The target is an IraD/Gp25-like domain-containing protein from bacteria.

Target sequence: MPSKMNRAWRFDHPDIGNQGAGTGFYVEPNGKIAMISGRAAIRQSIVLLMSTTPGERVMRPKYGCNLHQLAFLPNDATTHGLAMHYVRTALEQWEPRIDIIHIDANANAGDSSLMDITLEYRIRKLKQEEQLIIAYHLMGAEI

Starting minibinder sequence: QSRERLRKRLLRLVKKAYEKNSDVLILFGGQRFFADFPDDDKERLEQIEKALEEFIEKIEKAQ

The two are predicted to dock like this:
Amino acid sequence: MPSKMNRAWRFDHPDIGNQGAGTGFYVEPNGKIAMISGRAAIRQSIVLLMSTTPGERVMRPKYGCNLHQLAFLPNDATTHGLAMHYVRTALEQWEPRIDIIHIDANANAGDSSLMDITLEYRIRKLKQEEQLIIAYHLMGAEI
Amino acid sequence: QSRERLRKRLLRLVKKAYEKNSDVLILFGGQRFFADFPDDDKERLEQIEKALEEFIEKIEKAQ
Repeated sequence: MPSKMNRAWRFDHPDIGNQGAGTGFYVEPNGKIAMISGRAAIRQSIVLLMSTTPGERVMRPKYGCNLHQLAFLPNDATTHGLAMHYVRTALEQWEPRIDIIHIDANANAGDSSLMDITLEYRIRKLKQEEQLIIAYHLMGAEI
Repeated sequence: QSRERLRKRLLRLVKKAYEKNSDVLILFGGQRFFADFPDDDKERLEQIEKALEEFIEKIEKAQ
């Protein structure tokens, strides 16, 4: 059963004028407003936050995550520590509906230019634990 | 060659996320790919695999 406490309108594109929560709405062709709720709404908010660079949202220039600053750095423990720090900082500032259980970052076993960031979080009101894996490409034009 | 290697590695990540019932976000050269996995939806995995191929083509064209 979807949770009514975390209801949000469905949000299809991160650049559409959302002022605060990282979630939004869309309008179906028949004019009705679709909603997403519960874990899906929070998941969408997290994905939006982590994939947004500060400054991309003109009305919220501090919103975002500093993962972009890791581009072209070595795929080593220092970079992994920075990645975990940037993700934690962004989530603590912009996503109050979750508790962070664990953040880890490791070089991808199959591609030394990819860093895998594993985020485990609990949705406070649902007591639901979720996992998101972020594959961040540290180098530019990899073959 | 290199496209095939990238495809295999990203596909392995997506399948691992599917097996763990975890979502995946790929950030590559300014491009973003997000896949979510509703519980036990095999047709969803096939749709995501197709979308991943299109994403890889976009990455290669941006290079």

All structures and outcomes here are computed predictions, plausible but untested by experiment.

## Round 1: F28V

Binder F28, on strand 1, rests against target H137. Mutation to valine is predicted to be highly damaging, and the starting design remains the baseline. No reliable binding mode emerges, so the cause is uncertain; this design may depend on the ring's broad surface.

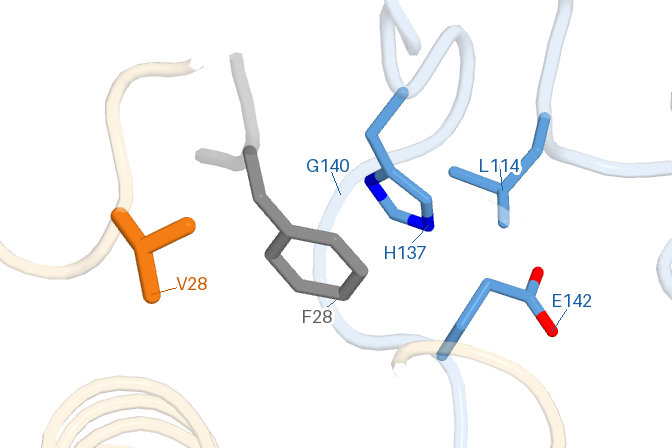
F28V overlaid on the earlier pose near target H137 and G140, with the old side chain gray, the new one orange and target residues blue. Here and below, any dashes link polar atoms that lie close in one sampled model; some don't hold up in repeat predictions, and the text doesn't count them.

## Round 2: D36E

On binder strand 2, D36 forms a salt bridge with target R43. With glutamate the modelled interface improves, and D36E joins the baseline. The binder repositions, and E36 pairs with both target R10 and R43, probably helped by its longer reach.

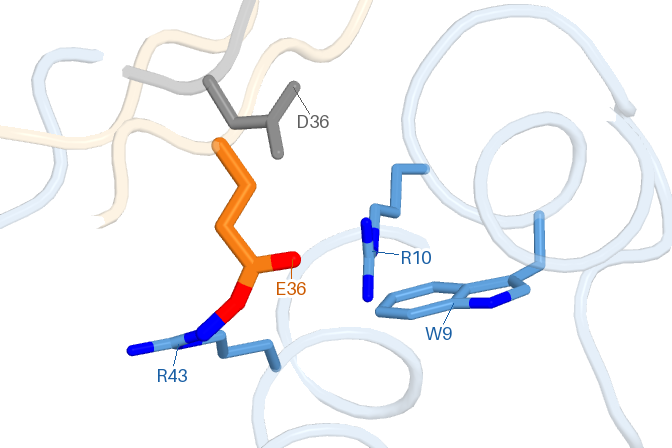
D36E beside target W9, R10 and R43.

## Round 3: L10V

Binder L10, in helix 1, only grazes target L114. Valine is computed to be unfavorable and is dropped. V10 has no stable target contact, although binder L13 now meets L114. Valine's shorter reach or lower helix propensity could be responsible.

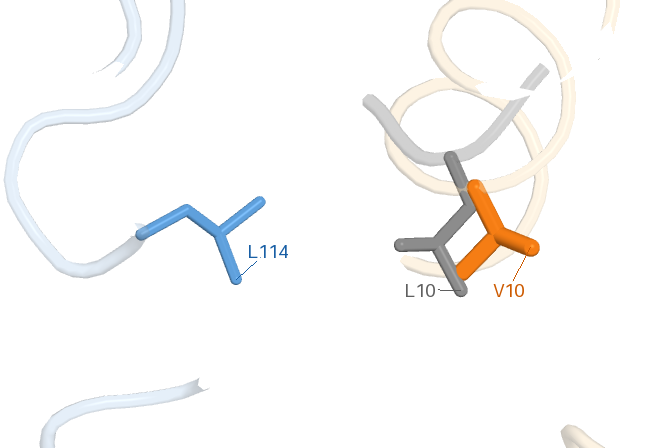
L10V near target L114.

## Round 4: V24W, L27W and A51L

On binder strand 1, V24 brushes target L132 and I133, while L27 lies against target S51, I134 and Y136. A51, in binder helix 2, touches target F11. Enlarging all three leaves predicted binding much weaker, and the baseline stands. The variant cannot be placed reliably. Crowding is plausible, but no single mutation can be blamed.

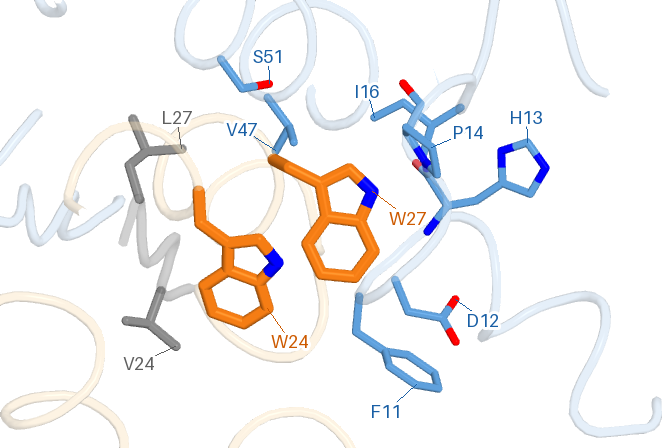
V24W and L27W overlaid on the earlier pose near target F11, V47 and S51.

## Round 5: R9E

R9, in binder helix 1, forms salt bridges with target D111 and E142 and hydrogen-bonds to target S113. Reversing its charge is predicted to be advantageous, so R9E is kept. In an adjusted pose, E9 lies against target N108, G110 and D111. Binder R5 gains contact with target D111, and binder L6 with target L114 and H137. Better seating of the helix may outweigh the lost salt bridges.

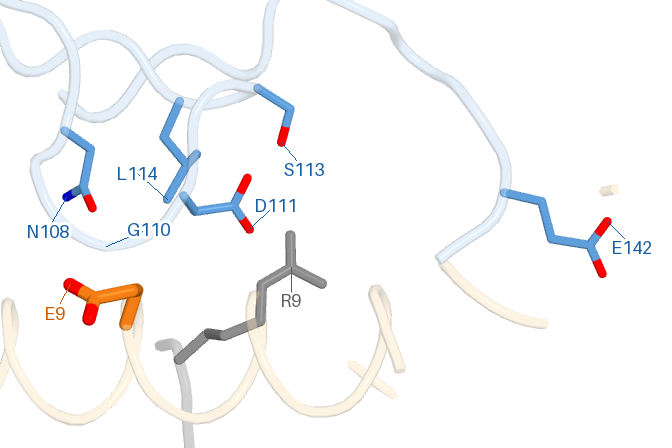
R9E among target N108, G110, D111, S113 and E142.

## Round 6: S22G

Binder loop residue S22 touches target Q131 and hydrogen-bonds to its backbone. With glycine the modelled interface deteriorates sharply, so serine stays. No dependable complex results, perhaps because glycine loosens the entry to strand 1 as well as removing the hydroxyl.

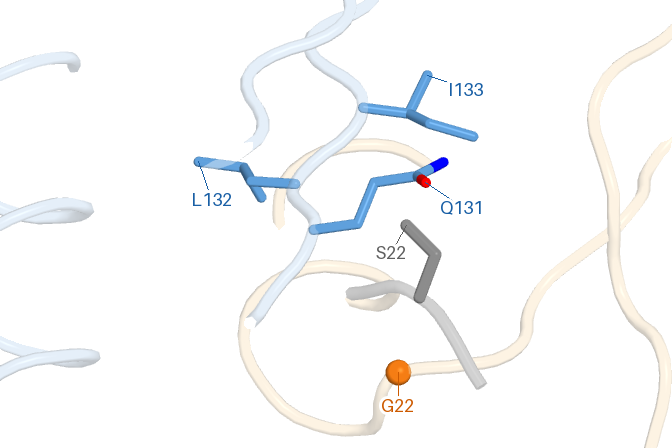
S22G overlaid on the earlier pose beside target Q131, L132 and I133.

## Round 7: D23Q

D23, on binder strand 1, makes a salt bridge with target R43 but sits near the similarly charged target E130. Glutamine is computed to be favorable and enters the baseline. Q23 keeps the backbone pairing with target Q131 and I133, contacts target R43 and L132, and hydrogen-bonds to target Y121 and the Q131 backbone. The neutral amide probably relieves repulsion while reaching new partners.

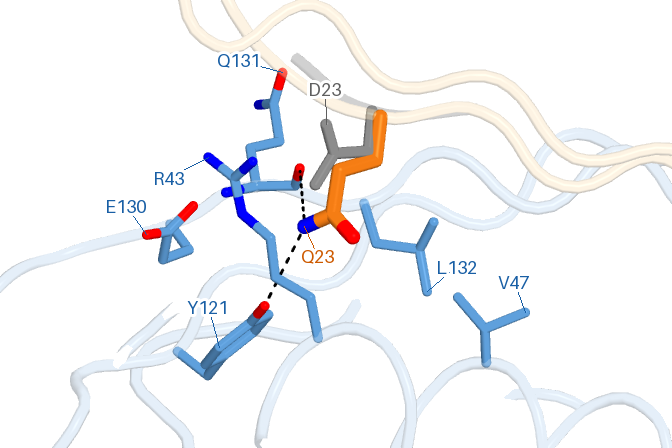
D23Q among target R43, Y121, E130, Q131 and L132.

## Round 8: F33R

Binder F33, on strand 2, has no persistent contact with the target. Arginine greatly reduces predicted binding and is rejected. The binder no longer settles convincingly on the target. Direct contacts do not explain this; the phenylalanine may support the binder's own fold.

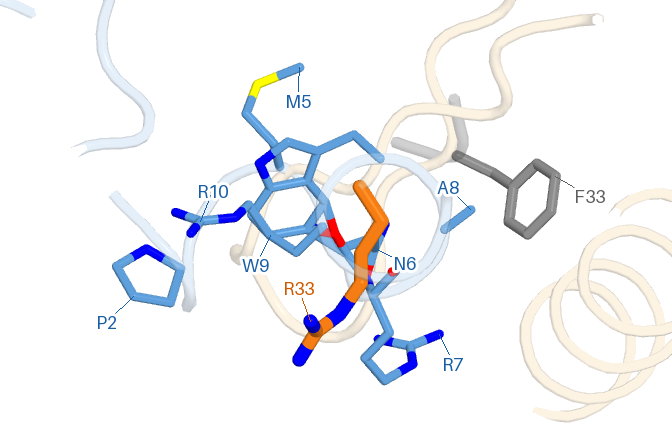
F33R overlaid on the earlier pose near target R7, W9 and R10.

## Round 9: R3A, L13F and R32V

In binder helix 1, R3 touches target I143 and L13 touches target D116. R32, on strand 2, hydrogen-bonds to the target S51 backbone and forms a salt bridge with target E56. Together the mutations are predicted to be severely damaging, and none is kept. No trustworthy pose remains. Losing the arginine contacts may contribute, but the effects cannot be separated.

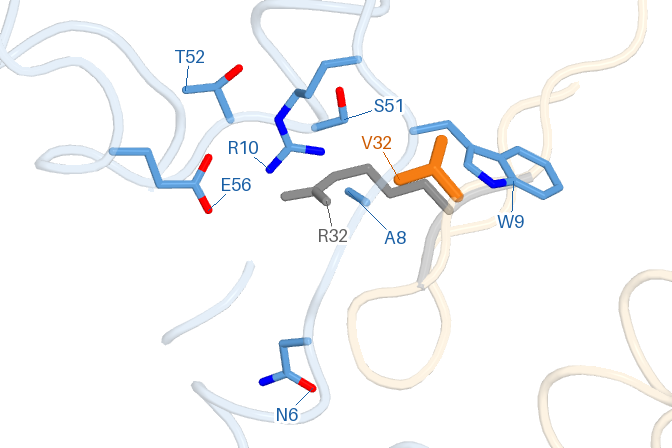
R32V near target S51, T52 and E56.

## Round 10: E9Y

In the baseline, E9 of binder helix 1 rests on target N108 and G110. Tyrosine is computed to be strongly unfavorable, so glutamate stays. Y9 hydrogen-bonds to target N108 and D116 and touches L114, but the binder moves: its L10, L13 and K16 lose target L114, D116 and I133, respectively. The ring seems to gain its contacts at the expense of the rest of the helix.

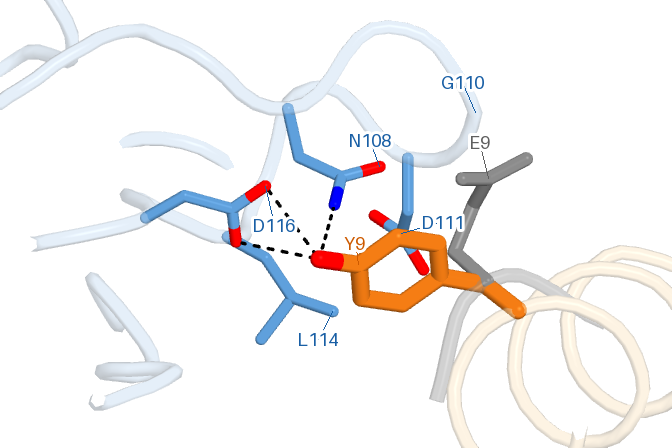
E9Y among target N108, L114 and D116.

## Round 11: L25N

Binder L25, on strand 1, pairs its backbone with target I133 and A135 and leans on target I134. Predicted binding is far weaker with asparagine, which is discarded. No credible pose is found, suggesting that a small polar side chain suits this hydrophobic spot poorly.

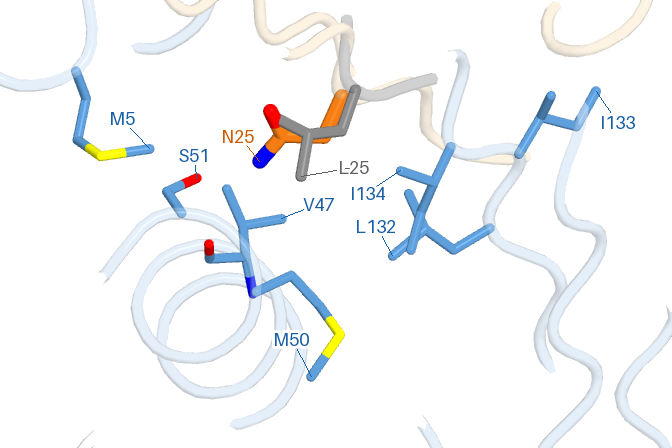
L25N overlaid on the earlier pose near target V47, M50 and I134.

## Round 12: L27G

Further along binder strand 1, L27 nestles against target I134 and Y136. With glycine the modelled interface deteriorates greatly, and leucine is retained. The pose changes, yet G27 keeps the backbone hydrogen bonds to target A135 and H137. Strand pairing alone appears insufficient without the hydrophobic side chain.

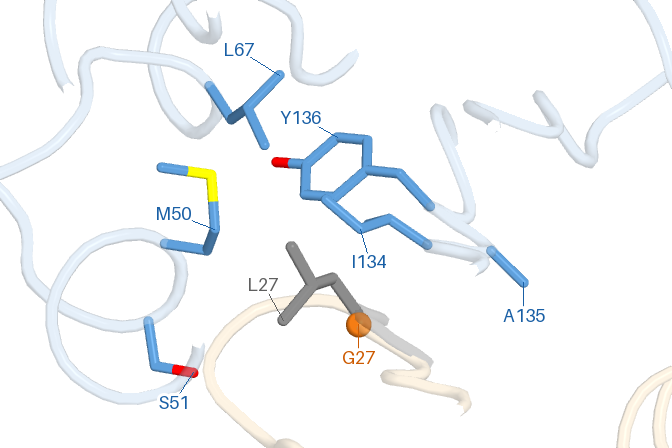
L27G beside target I134, A135 and Y136.

## Round 13: K58Q

K58, in binder helix 2, makes no lasting target contact. Glutamine leaves predicted binding essentially unchanged, and the baseline stands. Q58 also lacks a target partner, which probably explains the tolerance, although the pose moves and binder V24 loses target I133.

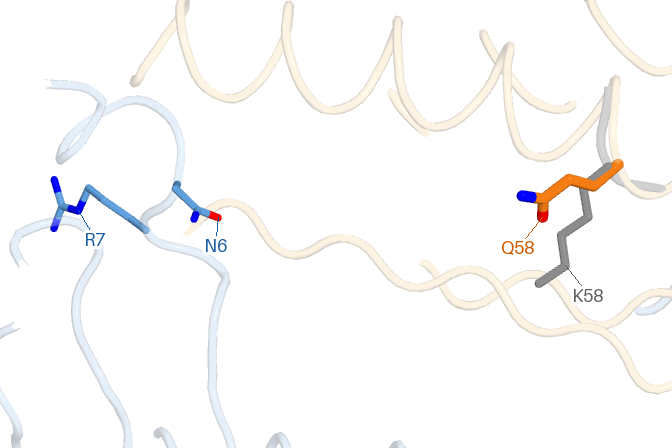
K58Q with target N6 and R7.

## Round 14: R44A

Binder R44, also in helix 2, touches target D12. Alanine is predicted to be tolerated, but is not adopted. In a shifted pose, A44 meets target R7, binder R32 gains target F11, and binder V24 loses target I133. These exchanges may roughly cancel.

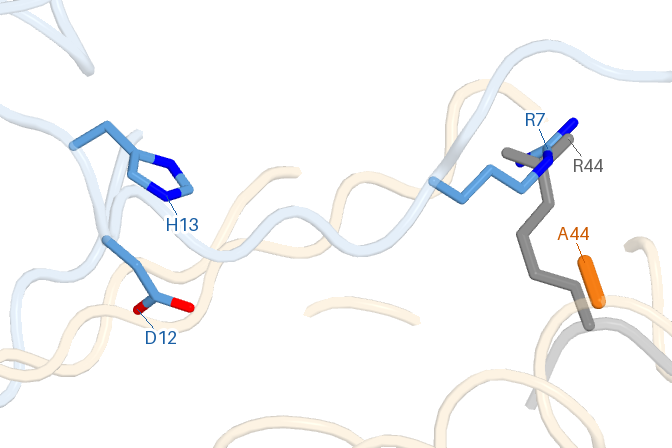
R44A near target R7, D12 and H13.

## Round 15: L13K

L13, in binder helix 1, lies against target D116. Lysine reduces predicted binding, so leucine stays. K13 forms a salt bridge with D116 and touches target A135, but the binder shifts, and its K16, S22 and F28 lose target I133, Q131 and G140, respectively. The new charge pair apparently fails to repay these losses.

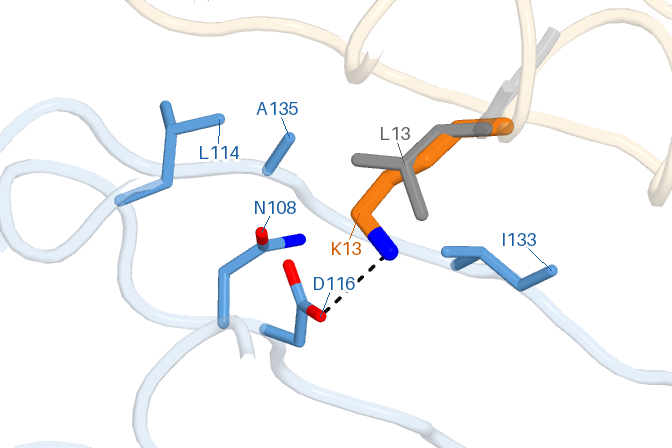
L13K beside target D116, I133 and A135.

## Round 16: L25T

Threonine replaces binder L25, the strand 1 residue resting on target I134. The mutation is computed to be very unfavorable and is rejected. As with asparagine, no reliable placement emerges. Since threonine generally suits strands, the loss of leucine's hydrophobic bulk is the likelier cause.

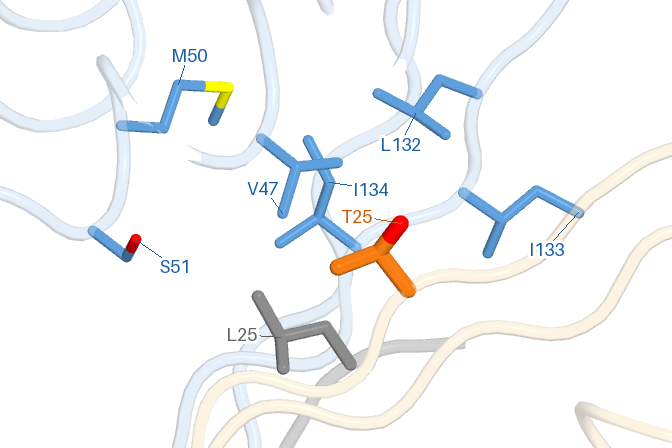
L25T overlaid on the earlier pose near target V47, M50 and I134.

## Round 17: R44Q

Glutamine replaces R44, the binder helix 2 residue touching target D12. Predicted binding is about the same, so the baseline holds. Q44 only skims target R7. As the pose adjusts, binder R32 and Y34's counterpart here, F34, reach target F11, the binder L6 backbone bonds to target D111, and binder V24 loses target I133. The arginine again looks dispensable.

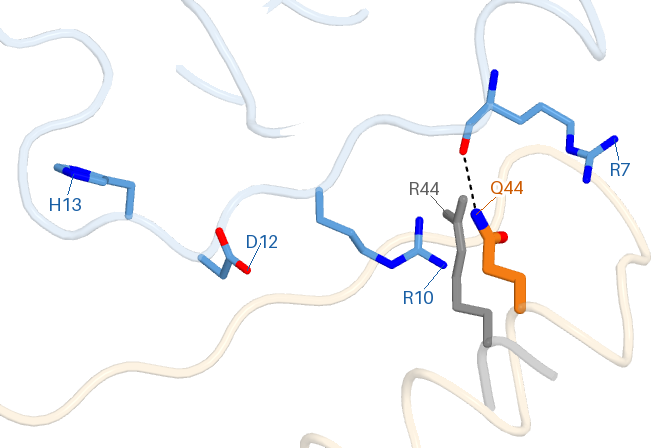
R44Q near target R7, R10 and D12.

## Round 18: F34Y

Binder F34, on strand 2, covers target V47. Predicted binding is stronger with tyrosine, which joins the baseline. Y34 keeps the V47 contact while the pose shifts and binder R32 loses its salt bridge to target E56. The contacts do not explain the gain.

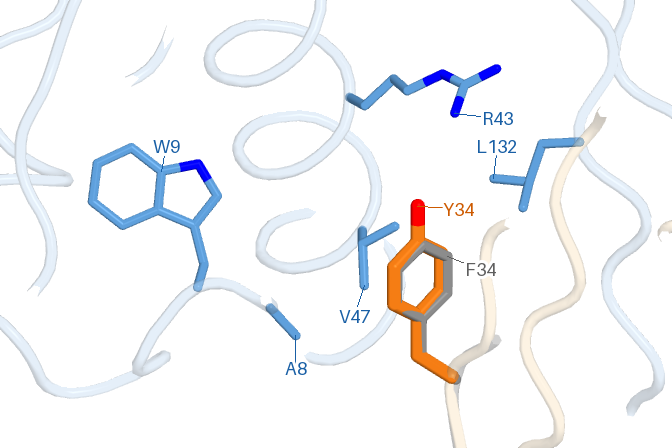
F34Y among target W9, R43 and V47.

## Round 19: F28V, Q31F and R44K

F28, on binder strand 1, touches target H137 and G140. Binder Q31, on strand 2, and R44, in helix 2, have no stable target partners in this baseline. The combination is predicted to be advantageous, and all three mutations are kept. V28 still touches H137, F31 and K44 have no lasting target contacts, and binder I59 gains target A141. No mutation can be credited individually. F28V alone is predicted to be highly damaging in round 1, so its effect apparently depends on the surrounding sequence.

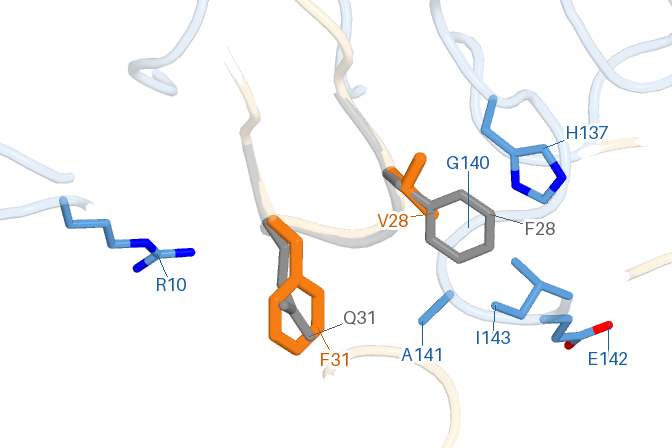
F28V and Q31F with target R10, H137, G140 and A141.

## The resulting design

The best design is that of round 19, carrying R9E, D23Q, F28V, Q31F, F34Y, D36E and R44K. Its predicted binding is much improved over the start, and its interface is modelled with confidence.

Final sequence: QSRERLRKELLRLVKKAYEKNSQVLILVGGFRFYAEFPDDDKEKLEQIEKALEEFIEKIEKAQ

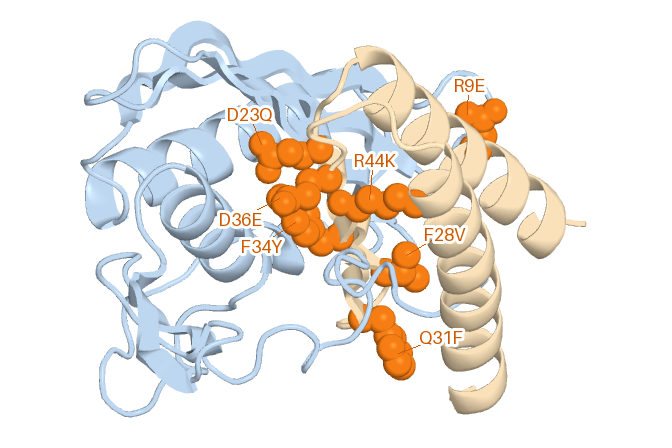
The whole final complex, with the target pale blue, the binder pale orange and side chains that differ from the start as orange spheres.

## What this target wants

The predictions favor a binder strand whose positions 23, 25 and 27 pair with the target backbone from Q131 to H137. Leucines at binder positions 25 and 27 supply hydrophobic cover for target I134, with L27 also reaching Y136. At position 23, near target E130, glutamine is preferred to aspartate. On strand 2, the preferences are glutamate at 36, pairing with target R43, and tyrosine at 34, over target V47.

Binder helix 1 is favored with glutamate at 9 beside target N108, G110 and D111, and leucines at 10 and 13 against target L114 and D116. Binder positions 44 and 58 tolerate the substitutions tried, while valine at 28 depends on context.

The predictions argue against small or polar replacements for the binder's strand leucines, glycine at 22, arginine at 33, tyrosine at 9, and enlarging 24, 27 and 51 together. They also caution against adding a salt bridge or hydrogen bond that costs packing elsewhere.